A phenylalanine sat on a helix of our target, one aromatic ring amid a row of arginines. The target was a putative nucleotidyltransferase substrate binding domain-containing protein from Actinomycetes, possibly just one domain of it, and the binder was an antibody Fv.

The target: MEHSGEHRGRLDLKAGGLVPIASLGRWIAVVSGDDRGSTVTRLRRGEQAGLLTVDETETLVRAFEYVYGLVLGREIEAIRAGDTAATTWIAPNQLDTLTRRYLREAFRAVAEVQNRLDGEWVARLS

The starting design: VH: QVQLVQSGAEVKKPGASVKVSCKASGYTFTDFYINWMRQAPGQGLEWMGWIDTGSGDTTYADKFQGRVTFTLDTSISTAYMELSRLRSDDTAVYYCARSRKNLLSLEFTYWGQGTLVTVSS VL: DVVMTQSPLSLPVTLGQPASISCRSSQSVLLNGLLDLLHWYLQKPGQSPQLLIYVEESRFSGVPDRFSGSGSGTDFTLKISRVEAEDVGVYYCMQTVEDPPTFGQGTKLEIK

Predicted starting complex, target first:
């Protein structure tokens, strides 16, 4: 079944925000042969290894840390309210302008880096 | 380098079935979707569906539901498309193409060379 | 389904001159209010399609910088700053924001 449209136009901060960036960190760990550390550590190691540019790394790290704070904040609020049905879904227009810009830049960077690394990975394997 | 190599051209009669293969190389097969498209002579591109090469889950376009089946042989990094009860208007070039399993990056990055299927009586 | 409408359908261009191809969608292709999941392909004569531009403006690996994408929401444009002979073929836009993925009708670019 295709994914539901009921969350269309909404962003799940964990699945839509954190997981893509963490997955890129995991790809970097595989390519570099060094799986130590957090997502942020992996991204910075990718920069040091030339897999990411300085600008890409800054964008991804800033977005990851910011979204992580939003997710944590929402989870804390849910615990305080006793709300077991709480979700990390949010409509993008509920975010301030700066946060939306960071997320857009980060998501584009993930797509671009994944496509670039895919090509480099394939070239190295052949 | 990423490469998708499809099976050769087929000539079929109406009512028969055809099975087109798509062999992948140069990447981890189970990390990506395989999409199937077709292009009738002189016409545009039409998406037929996709298969999750890791789980085997499929999604078929409504137009083809009930006539098309996608399968895999992951041991040889190969996807298959079988179209049954062929009609003359199924004459087309059939393509496989790779996409990521990521909502942000579902574009079809690499395509097979195409397989002409001709249906004539 | 999201209908993708291209114009023009036929585009004769003088070698070395710019070209512009329009793509309109019947509904927004903006994923989660953030990214336009609109992609461009070129199908050269006798070949399979190849990815040029993805996610509205990102150039795929190896695509010359004379190709650029722009637009948002429902209106998108592919531009070629200086057409070369190797650019001949049929250009397709495609959306992936909603199943099924759908293509435009194609724009055939020819050298005058």
């Amino acid at each position: 079944m295709e994914h539901s449209g009921e969350h269309r136009g909404r962003l799940d901060l964990k699945a839509g925000g954190l997981v893509p960036i963490a997955s890129l960190g995991r790809w970097i760990a595989v390519v570099s042969g060094d799986d130590r550390g957090s997502t942020v550590t992996r991204l910075r190691r990718g920069e040091q290894a030339g897999l990411l540019t300085v600008d890409e790394t800054e964008t991804l790290v800033r977005a990851f840390e910011y979204v992580y704070g939003l997710v944590l904040g929402r989870e804390i609020e849910a615990i305080r309210a006793g709300d077991t049905a709480a979700t990390t879904w949010i409509a993008p227009n509920q975010l301030d302008t700066l946060t939306r810009r960071y997320l857009r830049e980060a998501f584009r960077a993930v797509a671009e880096v994944q496509n670039r690394l895919d090509g480099e990975w394939v070239a190295r394997l052949s | 380098q990423v490469q998708l190599v499809q099976s050769g051209a087929e000539v079929k009669k109406p009512g028969a079935s055809v099975k087109v293969s798509c062999k992948a190389s140069g990447y981890t097969f189970t990390d990506f979707y395989i999409n199937w498209m077709r292009q009738a002579p002189g016409q545009g591109l039409e998406w037929m569906g996709w298969i999750d090469t890791g789980s085997g889950d499929t999604t078929y376009a409504d137009k083809f539901q009930g006539r098309v089946t996608f399968t895999l042989d992951t041991s040889i990094s190969t996807a298959y498309m079988e179209l049954s009860r062929l009609r003359s208007d199924d004459t087309a070039v059939y393509y496989c193409a790779r996409s990521r399993k990521n909502l942000l990056s579902l574009e079809f990055t690499y395509w097979g060379q195409g397989t002409l299927v001709t249906v004539s009586s | 389904d999201v209908v993708m409408t291209q114009s023009p359908l036929s585009l004769p261009v003088t070698l070395g001159q710019p070209a512009s191809i329009s793509c309109r969608s019947s509904q927004s292709v903006l994923l989660n209010g953030l990214l336009d999941l609109l992609h461009w392909y070129l199908q050269k004569p006798g070949q399979s399609p190849q990815l040029l531009i993805y996610v509205e403006e990102s150039r795929f690996s190896g695509v010359p910088d004379r190709f650029s994408g722009s637009g948002s929401g429902t209106d998108f444009t592919l531009k070629i700053s200086r057409v070369e002979a190797e650019d001949v073929g049929v250009y397709y836009c495609m959306q992936t924001v909603e199943d099924p993925p759908t293509f435009g009708q194609g724009t055939k670019l020819e050298i005058k």

Every structure and every change in binding that follows came from computation, and none from measurement. Numbering runs sequentially along each chain. I'll label antibody residues heavy or light, and compare each step with the running best, initially the starting design.

## Step 1: Two light loops

Light G33->I/D99->Y ranked worse than the start. It put a branched side chain in CDR-L1 and an aromatic ring in place of a CDR-L3 acid. Neither design could be placed reliably on the target, so contacts offered no explanation.

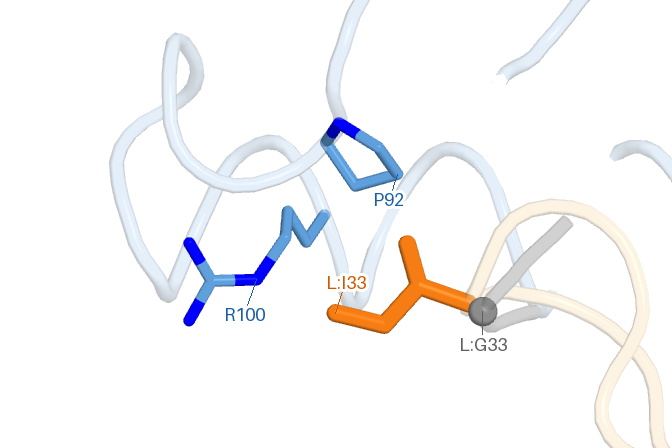
Light G33->I with target P92 and R100; close-ups show the old side chain in gray, the new in orange and target residues in blue. Dashes in these pictures mark polar contacts in a single prediction; the description keeps to bonds found in a majority of the models.

## Step 2: Lysine in CDR-L1

With light L35->K, predicted binding was weaker. A hydrophobic side chain became positively charged, and the binding geometry remained uncertain.

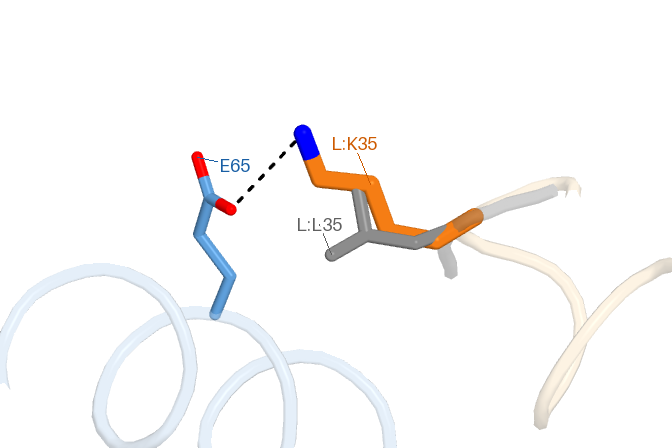
Light L35->K with target E65, the old binder laid onto the new pose.

## Step 3: Glutamine in CDR-L3

Light V97->Q was inferior by the score. A longer, polar amide replaced valine, but with no dependable model of either complex, I can't say what it touched.

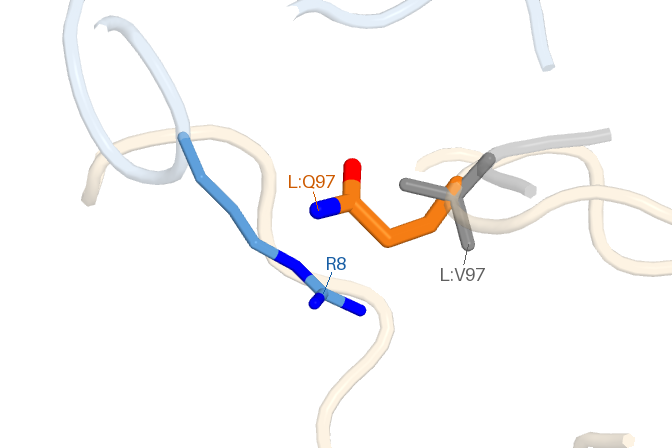
Light V97->Q with target R8.

## Step 4: Aspartate in CDR-H3

Heavy S105->D ranked worse. Trading a hydroxyl for a negative charge left the antibody's placement unresolved.

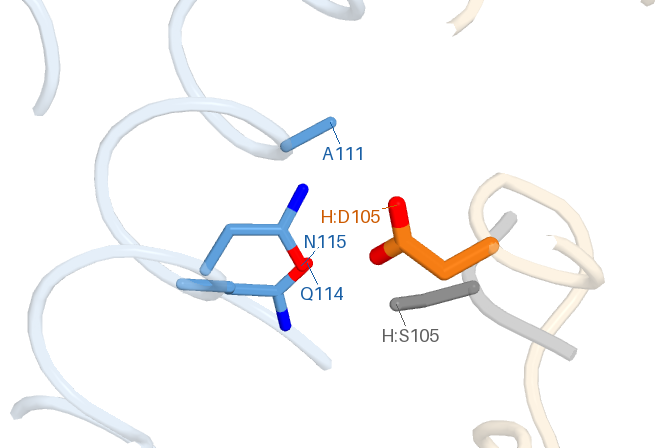
Heavy S105->D with target A111, Q114 and N115.

## Step 5: Serine in CDR-L3

Light D99->S gave weaker predicted binding. Removing this charge produced no settled interface either, and the start remained the running best.

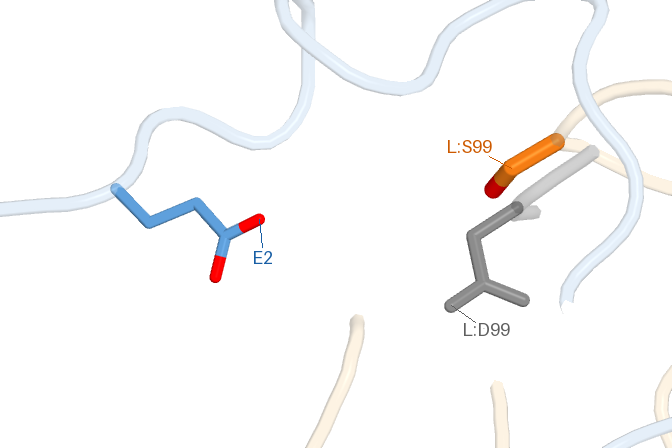
Light D99->S with target E2.

## Step 6: Both third loops

Heavy L103->P/light E98->H ranked better and became the running best. Now there was a pose to read: the CDR-H3 proline grazed target H3 and A15, and the CDR-L3 histidine brushed target R8. Such faint contacts explained little. Proline restricts the backbone and may have steadied its loop, but the mutations came together, so neither could take the credit.

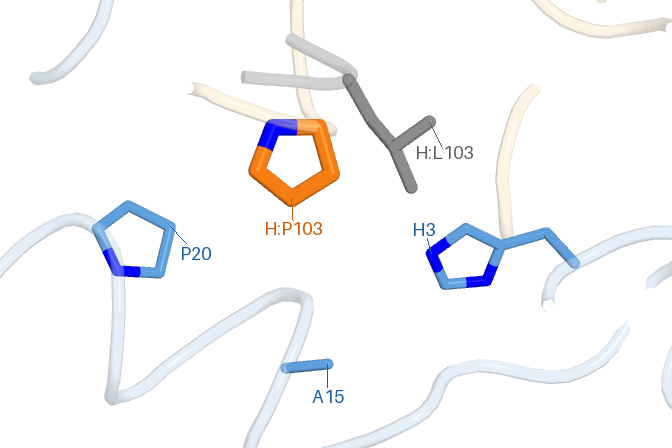
Heavy L103->P with target H3, A15 and P20.

## Step 7: Tyrosine in CDR-H3

By the score, heavy N102->Y was inferior. Asparagine had skimmed target P20, V110 and Q114, whereas the ring rested against target V19 and P20. The antibody moved, bringing heavy V2 onto target V122 and heavy L106 onto target M1. Perhaps accommodating the ring cost more than the added packing repaid.

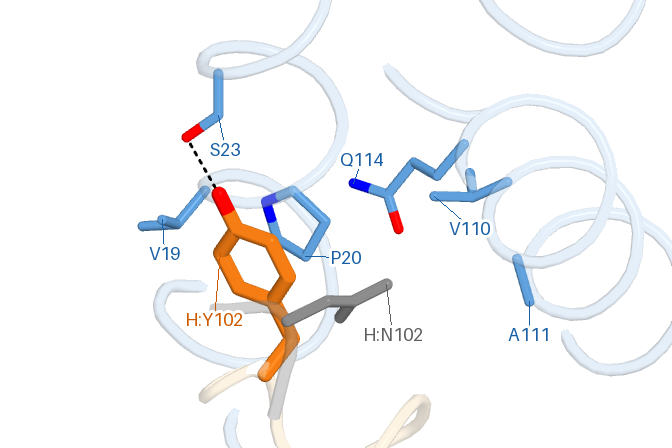
Heavy N102->Y with target V19, P20, V110 and Q114.

## Step 8: Isoleucine and serine

Heavy P103->I/light E57->S ranked far worse. The CDR-L2 glutamate had lain against target R108 and formed a salt bridge with it, while the proline had only grazed the target. Afterward, no reliable pose remained. The lost charge, the freer backbone or both could have been responsible.

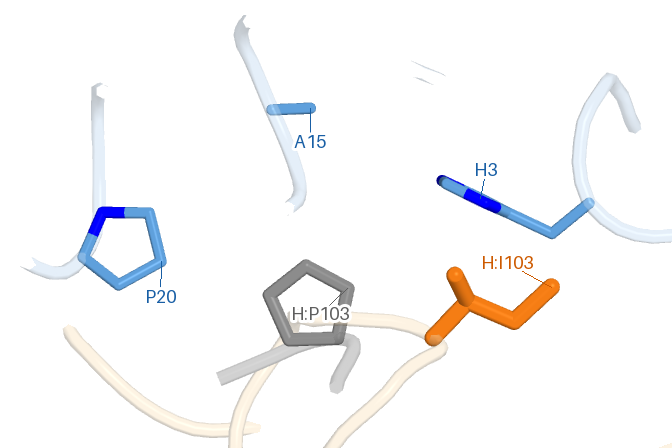
Heavy P103->I with target H3, A15 and P20.

## Step 9: Alanine in CDR-L1

Light N32->A made predicted binding far stronger and was carried forward. Asparagine had leaned on target R10 and L11, and alanine kept only L11. Elsewhere, heavy W50 and L106 gained packing against target H3, and heavy P103 against target G5. A small nonpolar side chain probably fitted better beside the target's leucine, letting other loops settle.

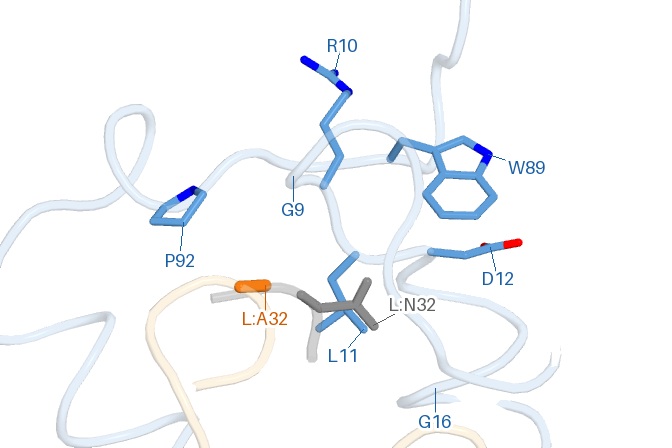
Light N32->A with target G9, R10, L11 and P92.

## Step 10: Two aspartates in CDR-L2

Light S58->D/F60->D was far inferior by the score. Serine had hydrogen-bonded to target R108 and E112, and phenylalanine had rested on target N115. The variant had no trustworthy placement. An acid beside target E112 may have been repelled, though the missing ring could also have mattered.

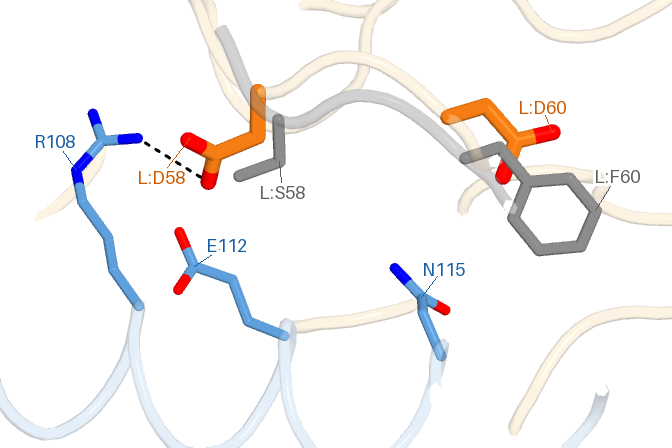
Light S58->D/F60->D with target R108, E112 and N115.

## Step 11: Two heavy loops

Heavy D31->E/R98->G ranked worse. Neither acid at the CDR-H1 position touched the target consistently. The CDR-H3 arginine, however, had formed a salt bridge with target D118, which glycine could not replace. Hydrogen bonds from heavy R100 to the target Q114 backbone, and between the light G33 backbone and target R104, also disappeared. Losing the arginine seemed the likelier cause, though this pair didn't isolate it.

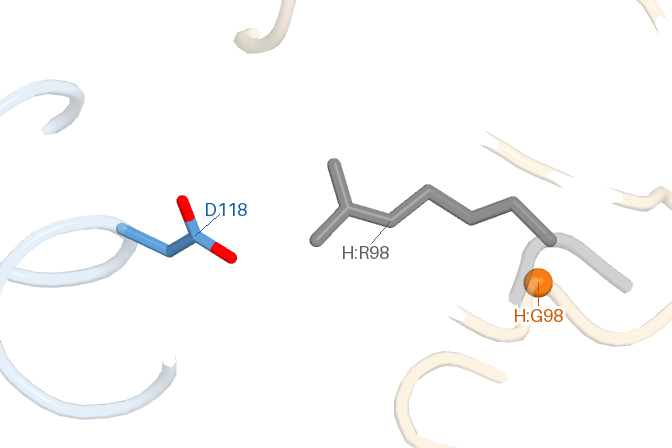
Heavy R98->G with target D118.

## Step 12: Glutamate in CDR-L3

Light D99->E was superior by the score and joined the running best. Aspartate had hydrogen-bonded to the backbone of target H3, while glutamate lay against target M1. As the pose shifted, heavy W50 and L106 also met that methionine, L106 leaving target H3 and S4, and heavy P103 moved from target G5 to L11. Since the charge was unchanged, the extra methylene plausibly helped by favoring this more hydrophobic arrangement.

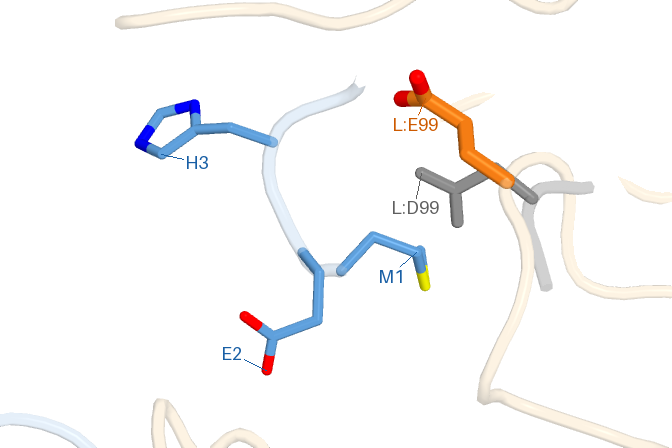
Light D99->E with target M1, E2 and H3.

## Step 13: Glycine and tyrosine

With heavy P103->G/light L30->Y, predicted binding was far weaker. Proline had nestled against target L11, A15 and G16, but glycine scarcely reached target P20 and Q114. The CDR-L1 tyrosine brushed target R104, where leucine had made no lasting contact. The antibody shifted, gaining some contacts but losing the hydrogen bond from heavy R100 to target N115. Glycine may have loosened CDR-H3, although tyrosine's share was unknown.

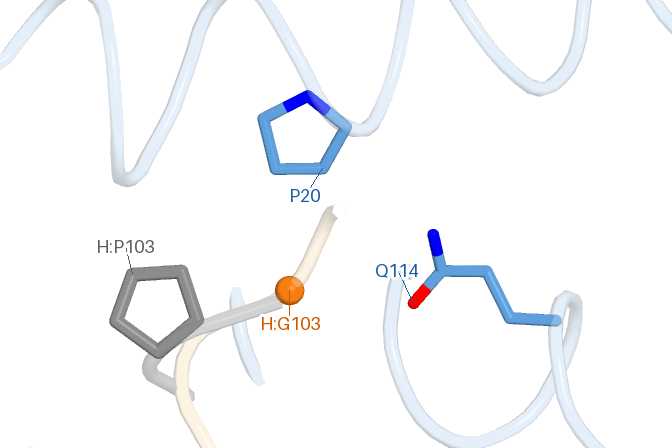
Heavy P103->G with target P20 and Q114, the old binder laid onto the new pose.

## Step 14: Asparagine in CDR-L1

Light A32->N, a return to the starting residue, ranked far worse. By now alanine touched target L11 and I90 and shared a backbone-to-backbone hydrogen bond with target G9. Asparagine retained only L11, and in the altered pose heavy P103 lost target L11 and A15. Both directions of this swap thus favored alanine, suggesting little room for an amide.

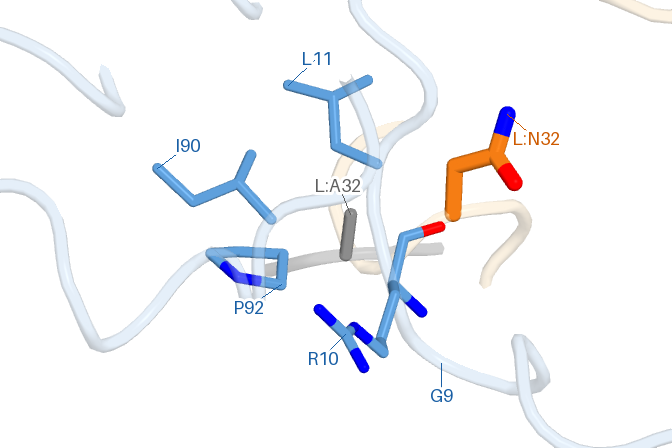
Light A32->N with target G9, L11 and I90.

## Step 15: Serine in CDR-H3

Heavy R98->S proved far inferior by the score. The salt bridge to target D118 vanished, and serine made no stable contact. The antibody moved, and although light Y54 gained a hydrogen bond to target N115, heavy P103 lost target L11 and heavy L106 lost target M1. This single mutation suggested that the long, positive side chain anchored the loop.

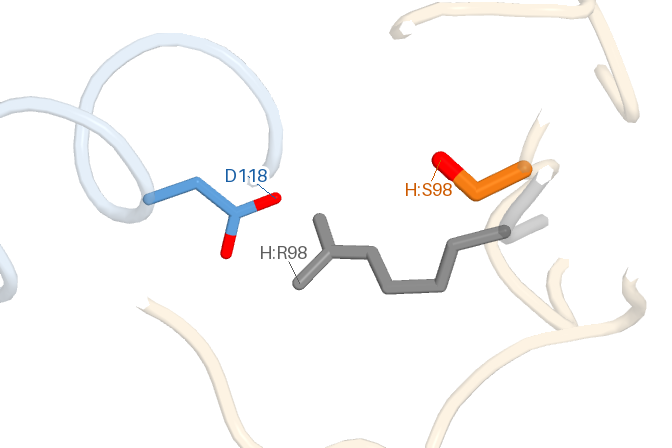
Heavy R98->S with target D118.

## Step 16: A shorter acid in CDR-L2

Light E57->D left predicted binding far weaker. Aspartate kept the salt bridge with target R108 but no longer packed against it. Light S58 also lost its packing with target E112, as did heavy P103 with target L11. Charge alone was apparently insufficient without glutamate's reach.

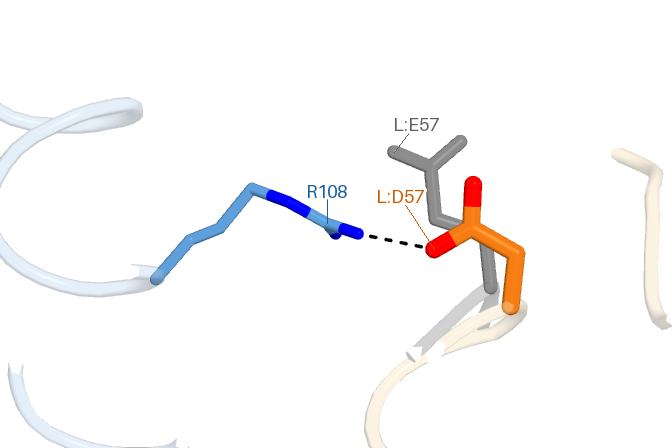
Light E57->D with target R108.

## Step 17: Leucine and serine

Heavy G26->L/P103->S ranked worse. The CDR-H1 position made no persistent contact either way. Serine only grazed target Q114, giving up proline's packing against target L11, A15 and G16. Heavy N102 slid from target P20 and Q114 to V19 and S23, and light E99 left target M1. That fitted a role for proline, again without isolating it.

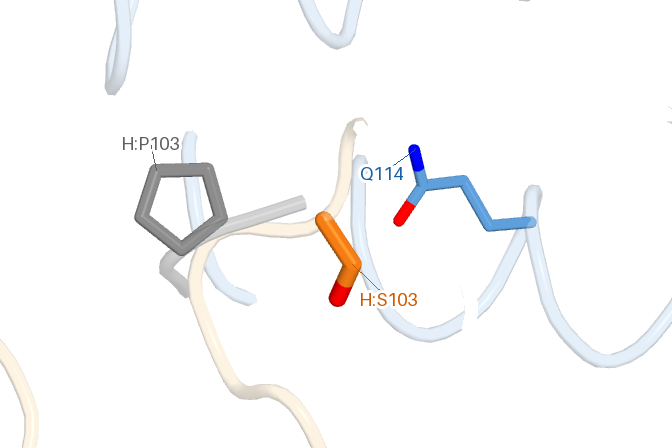
Heavy P103->S with target Q114.

## What the predictions favored

The overall best came from step 12. It carried heavy L103->P and light N32->A/E98->H/D99->E, ranked far better than the start, and had a confidently modelled interface.

Its sequence: VH: QVQLVQSGAEVKKPGASVKVSCKASGYTFTDFYINWMRQAPGQGLEWMGWIDTGSGDTTYADKFQGRVTFTLDTSISTAYMELSRLRSDDTAVYYCARSRKNPLSLEFTYWGQGTLVTVSS VL: DVVMTQSPLSLPVTLGQPASISCRSSQSVLLAGLLDLLHWYLQKPGQSPQLLIYVEESRFSGVPDRFSGSGSGTDFTLKISRVEAEDVGVYYCMQTVHEPPTFGQGTKLEIK

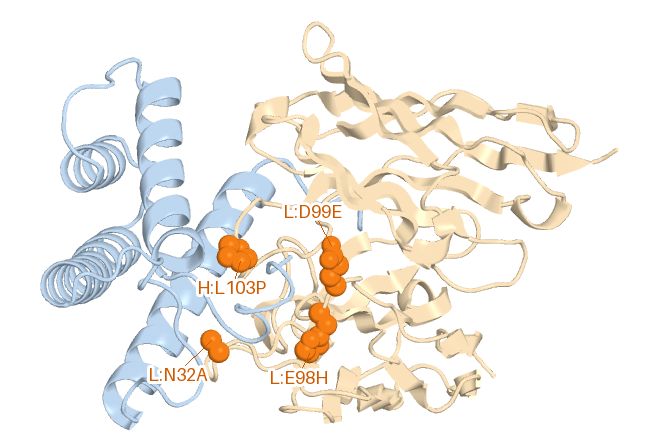
The whole final complex, with the target pale blue, the binder pale orange and side chains that differ from the start as orange spheres.

So what did this target want? The predictions favored long, charged side chains at two helical spots. Heavy R98 and R100 paired with target D118, and light E56 and E57 with target R108, supported by the hydroxyl of light S58. Our opening phenylalanine, target F107, was met by leucines: heavy L104 and light L34 and L35. The rings of light Y54 and F60 rested on target N115.

Around target L11, the predictions preferred compact nonpolar residues: light A32 and, less certainly because it never changed alone, heavy P103. Beside target M1, they preferred glutamate to aspartate at light position 99. They argued against removing the arginine at heavy 98, shortening the acid at light 57, or putting asparagine at light 32 or tyrosine at heavy 102.